# Editing a nanobody against TipA

The target is the transcriptional activator TipA from Bacillota: MKVSIGKAAKAAGVTVTTLREWDKAGKVVSERTPGGHRRYEIESVLSYANRNKNCDKITVIYVRISKAMDPAELEKQKQILQLYCASKGWKYRTIEDIGSGLNYNRQGLLELIKLIETNQLERIVLNYKDRLMRFGNELIKEICKYHNVEIVTITEDEEKCYEEELIEDALSIITMFSAKLYGSKSRKYRMVLEEAKKIFNPKDEKEIQSSKNIKKSQSCS

The starting nanobody: QVQLVESGGGLVQAGGSLRLSCAASGRTSSIDNMAWFRQAPGKEREFVAAVRRSGRTFYADSVKGRFTISRDNAKNTVFLQMNSLKPEDTAVYYCAAYRVRPRGGIPSIEAYWGQGTQVTVSS

Here is the predicted structure of the unmutated complex.
Amino acid sequence: MKVSIGKAAKAAGVTVTTLREWDKAGKVVSERTPGGHRRYEIESVLSYANRNKNCDKITVIYVRISKAMDPAELEKQKQILQLYCASKGWKYRTIEDIGSGLNYNRQGLLELIKLIETNQLERIVLNYKDRLMRFGNELIKEICKYHNVEIVTITEDEEKCYEEELIEDALSIITMFSAKLYGSKSRKYRMVLEEAKKIFNPKDEKEIQSSKNIKKSQSCS
Amino acid sequence: QVQLVESGGGLVQAGGSLRLSCAASGRTSSIDNMAWFRQAPGKEREFVAAVRRSGRTFYADSVKGRFTISRDNAKNTVFLQMNSLKPEDTAVYYCAAYRVRPRGGIPSIEAYWGQGTQVTVSS
Repeated sequence: MKVSIGKAAKAAGVTVTTLREWDKAGKVVSERTPGGHRRYEIESVLSYANRNKNCDKITVIYVRISKAMDPAELEKQKQILQLYCASKGWKYRTIEDIGSGLNYNRQGLLELIKLIETNQLERIVLNYKDRLMRFGNELIKEICKYHNVEIVTITEDEEKCYEEELIEDALSIITMFSAKLYGSKSRKYRMVLEEAKKIFNPKDEKEIQSSKNIKKSQSCS
Repeated sequence: QVQLVESGGGLVQAGGSLRLSCAASGRTSSIDNMAWFRQAPGKEREFVAAVRRSGRTFYADSVKGRFTISRDNAKNTVFLQMNSLKPEDTAVYYCAAYRVRPRGGIPSIEAYWGQGTQVTVSS
């Protein structure tokens, strides 16, 4: 069925200018009338307009550790999520990142965002929400909702709190804000940073270090 | 606890076949799912195939049409029939047995792993 450019653009929800650009790029099927006007095959226009809709959407397993973590932990995250996807019969891709949950330029995270924004994704499978990012999980949840992406969290029977990552991120935040508040060359900046390091990493207090190495897992509340 | 023992690995020429088995013992009543994973040298452990107690099966795309998973619920044993083997199938094959809890809530996984069996496919 062939229609005028105005009807085709309206049916596809785009401007006439946009449809001309598609035609010039060879993305849609058109023909000229003897009068020199273009007629468009409506199915080709609608197909290209909906090119990002995918009936065969995928599941993504997303795993991440910071550099502070044992590399074996990334494998543990993966195994748990793969077992779950297997039990559901979900076809999946794995996306891996090594980096802080405060680093929003992680290659795997950016790829995941592209899959969400292009409607290629049915669900994201994670151990914990902090695997995606330290902050902004409510924002990513709303974006996923608008794109009909389900966020699924899975754990093992013994929960992992990633305490070392939490400490690293806290120190990074204190460093960044203290540099902005006081200037990175100020005495106050150096004092704040040194005190924060002592509080989170009391390794400089040798006489009590053996009594402090218990119950790290209890600090995840 | 659940113990898993894999067997049936070995050396085979490309295009050949092997049949792996994994016997579960111990508290096997808690196991809903059995699966095979594999790990090639220098690579990550990857999913191969899984089977539910009901007999429903799932496969990685790389093995679909070549591998068949099955289980004997009475013997708590899972099998992997591997046909049309390729050199890239060379790996240690691990059996897993697991239960997913609870359905509809925040899921958690109780999982057990075997020690692995070597499969080597020569060119």

The site centres on TipA's helix from K78 to K88, the residues just beyond it, and a loop around I154. Residues not marked as TipA's belong to the nanobody, and numbering is sequential along each chain. Nothing here is measured: all structures and effects on binding are a model's predictions. Each mutant is built on the best design so far, the incumbent, and compared with it.

## Mutant 1

What happens with N to D at position 33 in CDR1, plus Y to D at 98 and S to P at 108 in CDR3?

Result: The modelled interface deteriorates sharply, leaving no reliable pose. Y98 had lain against TipA's L83 and S87, where a carboxylate may be costly to bury, though any of the edits could contribute.

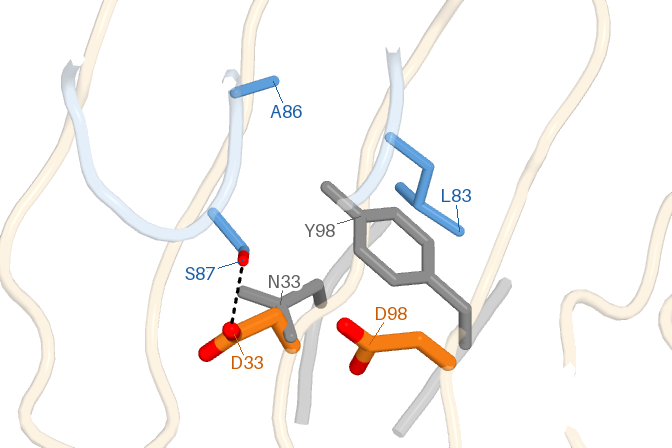
Y to D at 98 and N to D at 33 near TipA's L83 and S87, with old side chains gray, new ones orange and target residues blue. These views use one predicted model apiece and draw its polar contacts as dashes; only those that persist from model to model count as bonds in the text.

## Mutant 2

What about P to H at position 107 and E to Q at 110, both in CDR3?

Result: This mutant comes out far behind in the prediction and cannot be placed confidently. Removing a negative charge near TipA's D157 looks helpful, but losing proline's fit against TipA's Y84 and I154 may outweigh it.

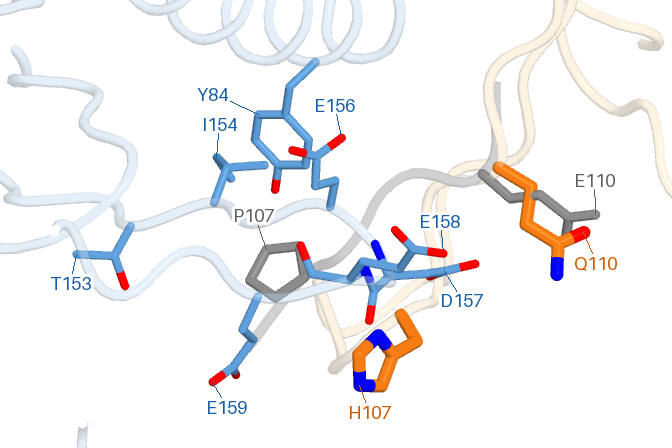
P to H at 107 and E to Q at 110, overlaid on the earlier pose near TipA's Y84, I154 and D157.

## Mutant 3

How does CDR3 take A to W at position 96 and V to S at 100?

Result: The modelled interface deteriorates badly, with no dependable pose. Tryptophan may crowd TipA's L83, while serine gives up valine's nonpolar contact with TipA's Y84.

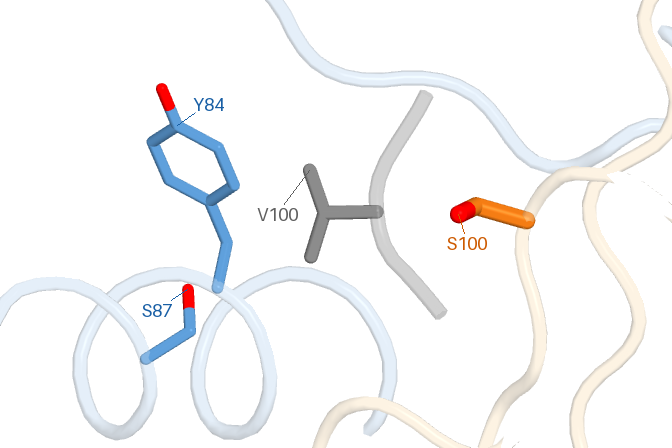
V to S at 100, overlaid on the earlier pose near TipA's Y84 and S87.

## Mutant 4

What follows from F to G at position 58 in CDR2, V to I at 100 and P to L at 107?

Result: The prediction puts it far behind, its placement uncertain. Glycine removes the ring resting on TipA's K88 and G89, and both CDR3 edits may disturb the fit around TipA's Y84.

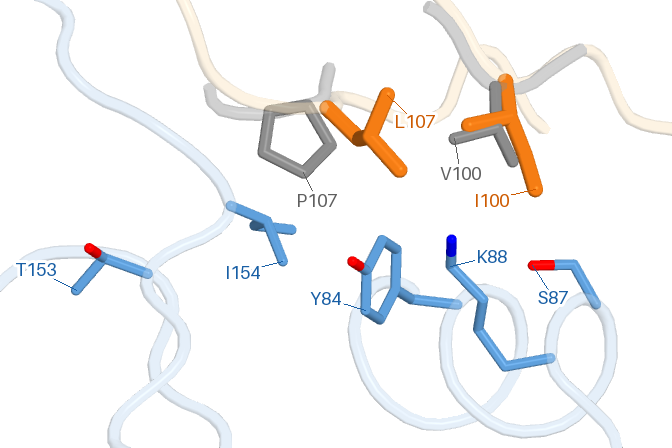
P to L at 107 and V to I at 100 near TipA's Y84 and I154.

## Mutant 5

What about A to S at position 50 in CDR2 and S to L at 108?

Result: The modelled interface improves, making this the incumbent. Alanine only grazed TipA's A86; serine sits against it and hydrogen-bonds to its backbone. L108 trades a hydrogen bond with TipA's D157 for contact with TipA's E158, and E110 no longer lies near that aspartate's like charge. Either edit could explain the gain.

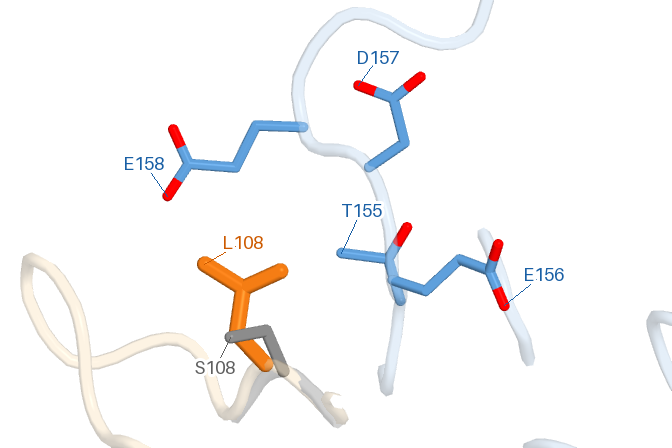
S to L at 108 beside TipA's T155 through E158.

## Mutant 6

How do R to H at position 52 in CDR2 and L to P at 108 fare?

Result: They come out behind in the prediction. The shorter histidine loses arginine's hydrogen bond to TipA's S87 backbone. Position 108 shifts from TipA's T155 and E158 to its I154, and Y98 also loses contact with the helix in part.

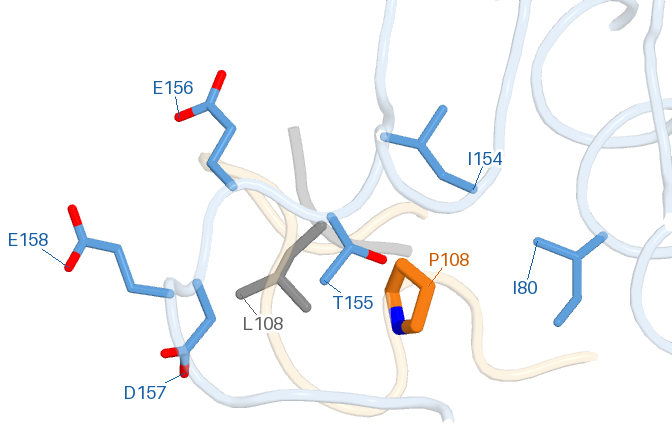
L to P at 108 near TipA's I154, T155 and E158.

## Mutant 7

What happens with S to D at position 50 and R to K at 103 in CDR3?

Result: The modelled interface deteriorates. Aspartate, lacking serine's hydroxyl, loses the hydrogen bond to TipA's A86, and lysine does not keep arginine's salt bridge with TipA's E158.

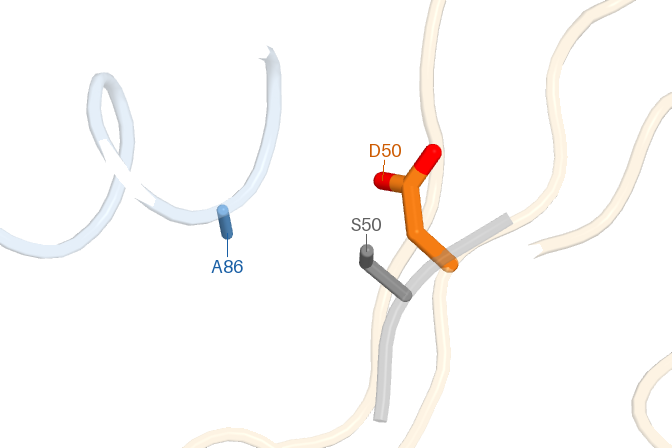
S to D at 50 beside TipA's A86.

## Mutant 8

And S to T at position 50, F to I at 58 and R to Y at 103?

Result: The mutant comes out behind in the prediction. Threonine keeps a hydroxyl but loses the bond to TipA's A86, and I58 only brushes the target. Y103 bonds to TipA's E158 backbone, while E44 loses its salt bridge with TipA's K78.

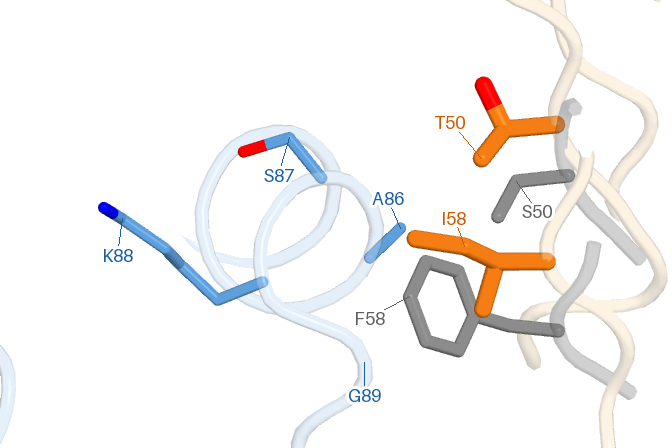
F to I at 58 and S to T at 50 beside TipA's A86 through G89.

## Mutant 9

What comes of F to K at position 58 and I to A at 109 in CDR3?

Result: The modelled interface deteriorates severely, and no convincing pose emerges. Lysine brings positive charge toward TipA's K88, and alanine probably underfills isoleucine's place among TipA's I80, L83, Y84 and I154.

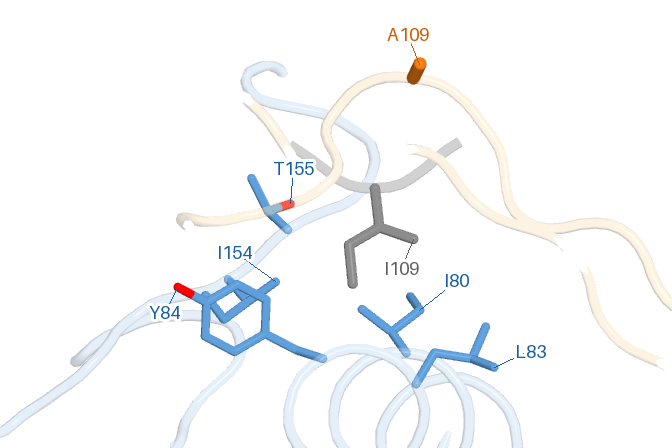
I to A at 109, overlaid on the earlier pose near TipA's I80, L83, Y84 and I154.

## Mutant 10

How about S to D at position 54 in CDR2, Y to L at 98 and L to I at 108?

Result: This comes out ahead in the prediction and becomes the incumbent. L98 gives up tyrosine's hydrogen bonds to the helix backbone and nestles against TipA's L83 and Y84. N33, A96 and A111 gain contact with TipA's S87, L83 and I80 respectively, although R52 and V100 lose contacts. Neither D54 nor I108 engages the target consistently. The smaller leucine may let the helix sit closer, but no mutant isolates it.

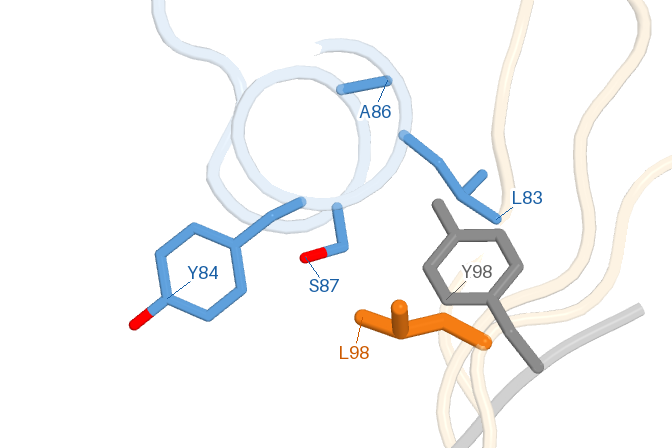
Y to L at 98 beside TipA's L83, Y84 and S87.

## Mutant 11

What do I to R at position 109 and E to L at 110 do?

Result: The prediction is about level, so the incumbent stays. Arginine keeps contact with TipA's Y84, plausibly through its long stem, and hydrogen-bonds to TipA's I154 backbone. Position 110 still just skims TipA's I80.

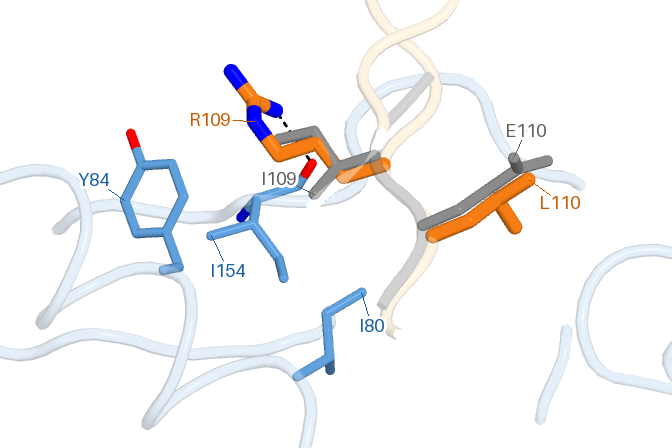
I to R at 109 and E to L at 110 near TipA's I80, Y84 and I154.

## Mutant 12

What about N to H at position 33, A to Y at 96 and I to F at 109?

Result: The mutant falls far behind in the prediction, without a trustworthy pose. All three edits enlarge residues already touching the target. As in mutant 3, bulk at 96 may collide with TipA's L83.

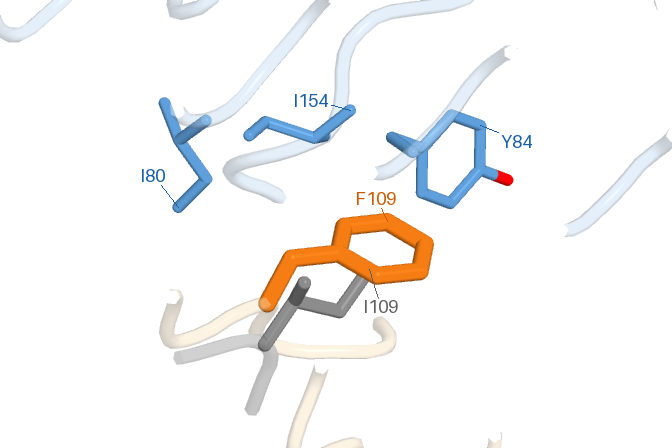
I to F at 109, overlaid on the earlier pose near TipA's I80, Y84 and I154.

## Mutant 13

How does CDR3 take L to F at position 98, R to G at 103 and G to R at 104?

Result: The modelled interface deteriorates greatly, and the pose is unresolved. Only L98 had steady contacts, with TipA's L83 and Y84. Earlier incumbents accommodated a ring there, so moving the glycine may also matter, by reshaping the loop.

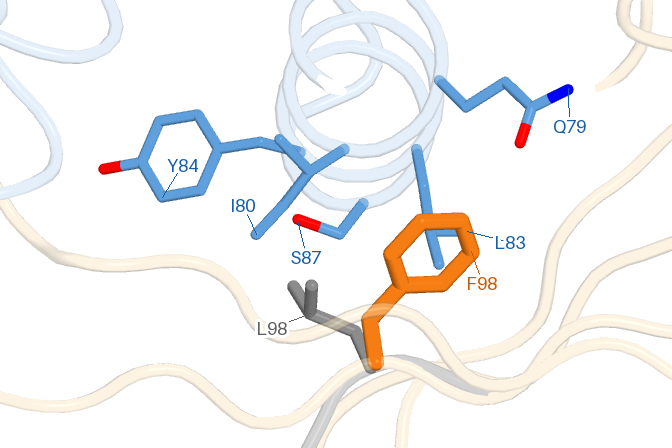
L to F at 98, overlaid on the earlier pose near TipA's L83 and Y84.

## Mutant 14

What happens with R to H at position 103 and I to Y at 109?

Result: The modelled interface holds about steady, and the incumbent remains. Tyrosine meets TipA's Y84 and I154 as isoleucine did, while position 103 stays out of regular contact.

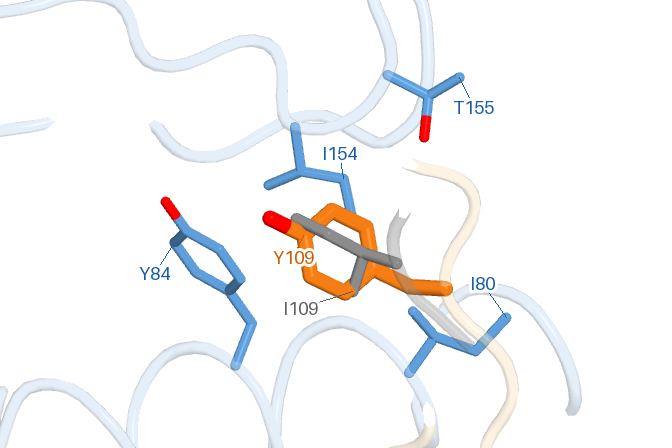
I to Y at 109 beside TipA's Y84 and I154.

## Mutant 15

What if S to D at position 50 comes with I to F at 106 in CDR3?

Result: The pair comes out far behind in the prediction, with no reliable placement. I106 hardly reached TipA's E156, so losing serine's bond to TipA's A86 is the likelier cause, echoing mutant 7.

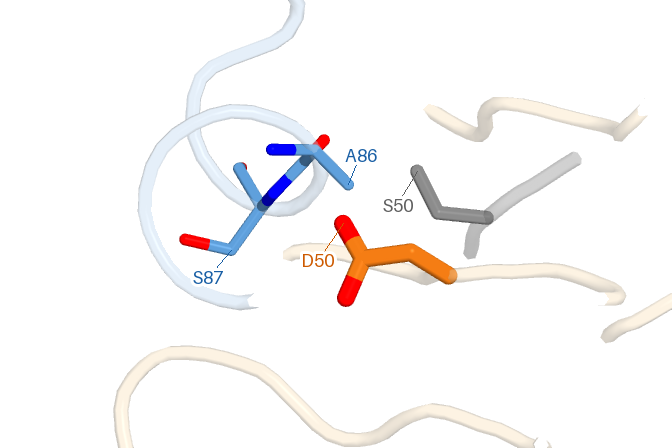
S to D at 50 beside TipA's A86 and S87.

## Mutant 16

And S to M at position 50 with R to S at 103?

Result: The modelled interface deteriorates steeply, leaving the pose in doubt. R103 had no lasting contact, whereas methionine lacks serine's hydroxyl and may be too long to fit against TipA's A86.

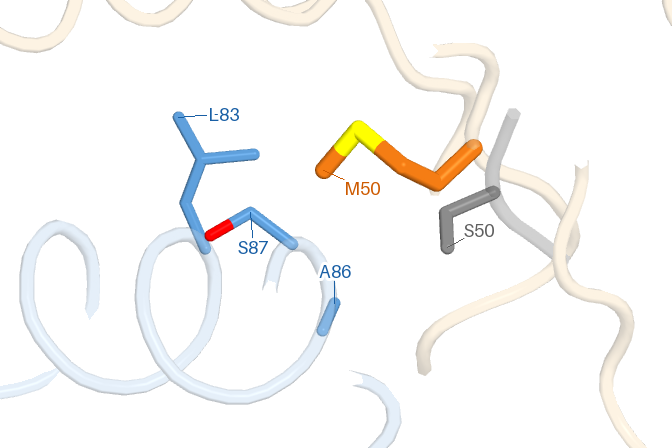
S to M at 50 near TipA's L83, A86 and S87.

## Mutant 17

How do D to S at position 54 and I to G at 106 fare?

Result: The prediction is roughly a tie, and neither edit is kept. Both positions lie at the margins before and after, and R52 regains its hydrogen bond to TipA's S87 without evident benefit.

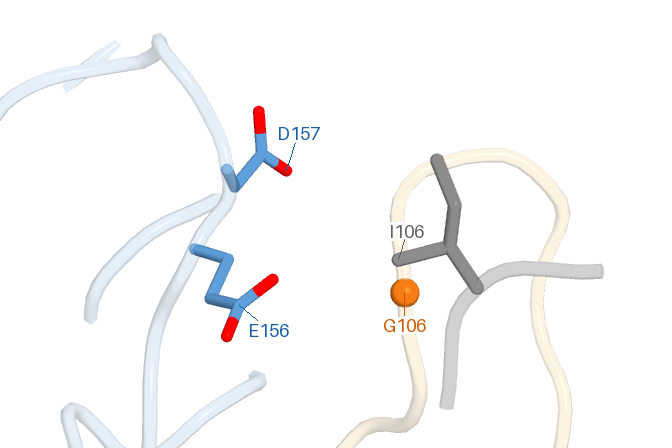
I to G at 106 near TipA's E156 and D157.

## The final design and what the predictions favor

The best design is mutant 10: QVQLVESGGGLVQAGGSLRLSCAASGRTSSIDNMAWFRQAPGKEREFVASVRRDGRTFYADSVKGRFTISRDNAKNTVFLQMNSLKPEDTAVYYCAALRVRPRGGIPIIEAYWGQGTQVTVSS

It carries A to S at position 50, S to D at 54, Y to L at 98 and S to I at 108. It comes out far ahead of the start in the prediction, with a moderately confident interface.

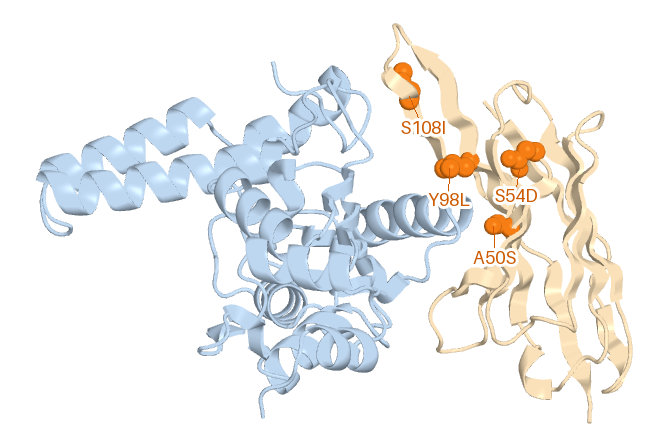
The final complex, with TipA pale blue, the nanobody pale orange and side chains that differ from the start as orange spheres.

The predictions favor a close, largely nonpolar fit along TipA's helix. Framework residues F37, F47 and W113 together cover TipA's Q79, Q82, L83 and A86. F58 rests on TipA's K88 and G89, and D61 pairs with TipA's K91.

Within that surface, they favor serine at 50 to hydrogen-bond with TipA's A86, a small residue at 96, and leucine at 98 against TipA's L83 and Y84. Position 109 seems to need enough length to reach TipA's Y84, with isoleucine, arginine and tyrosine faring similarly. Position 54 appears to matter little.

Because edits always come in groups, the warnings are inferences: the predictions point away from charge or extra bulk at 50, large rings at 96, an acid at 98, shrinking 109 and giving up the ring at 58.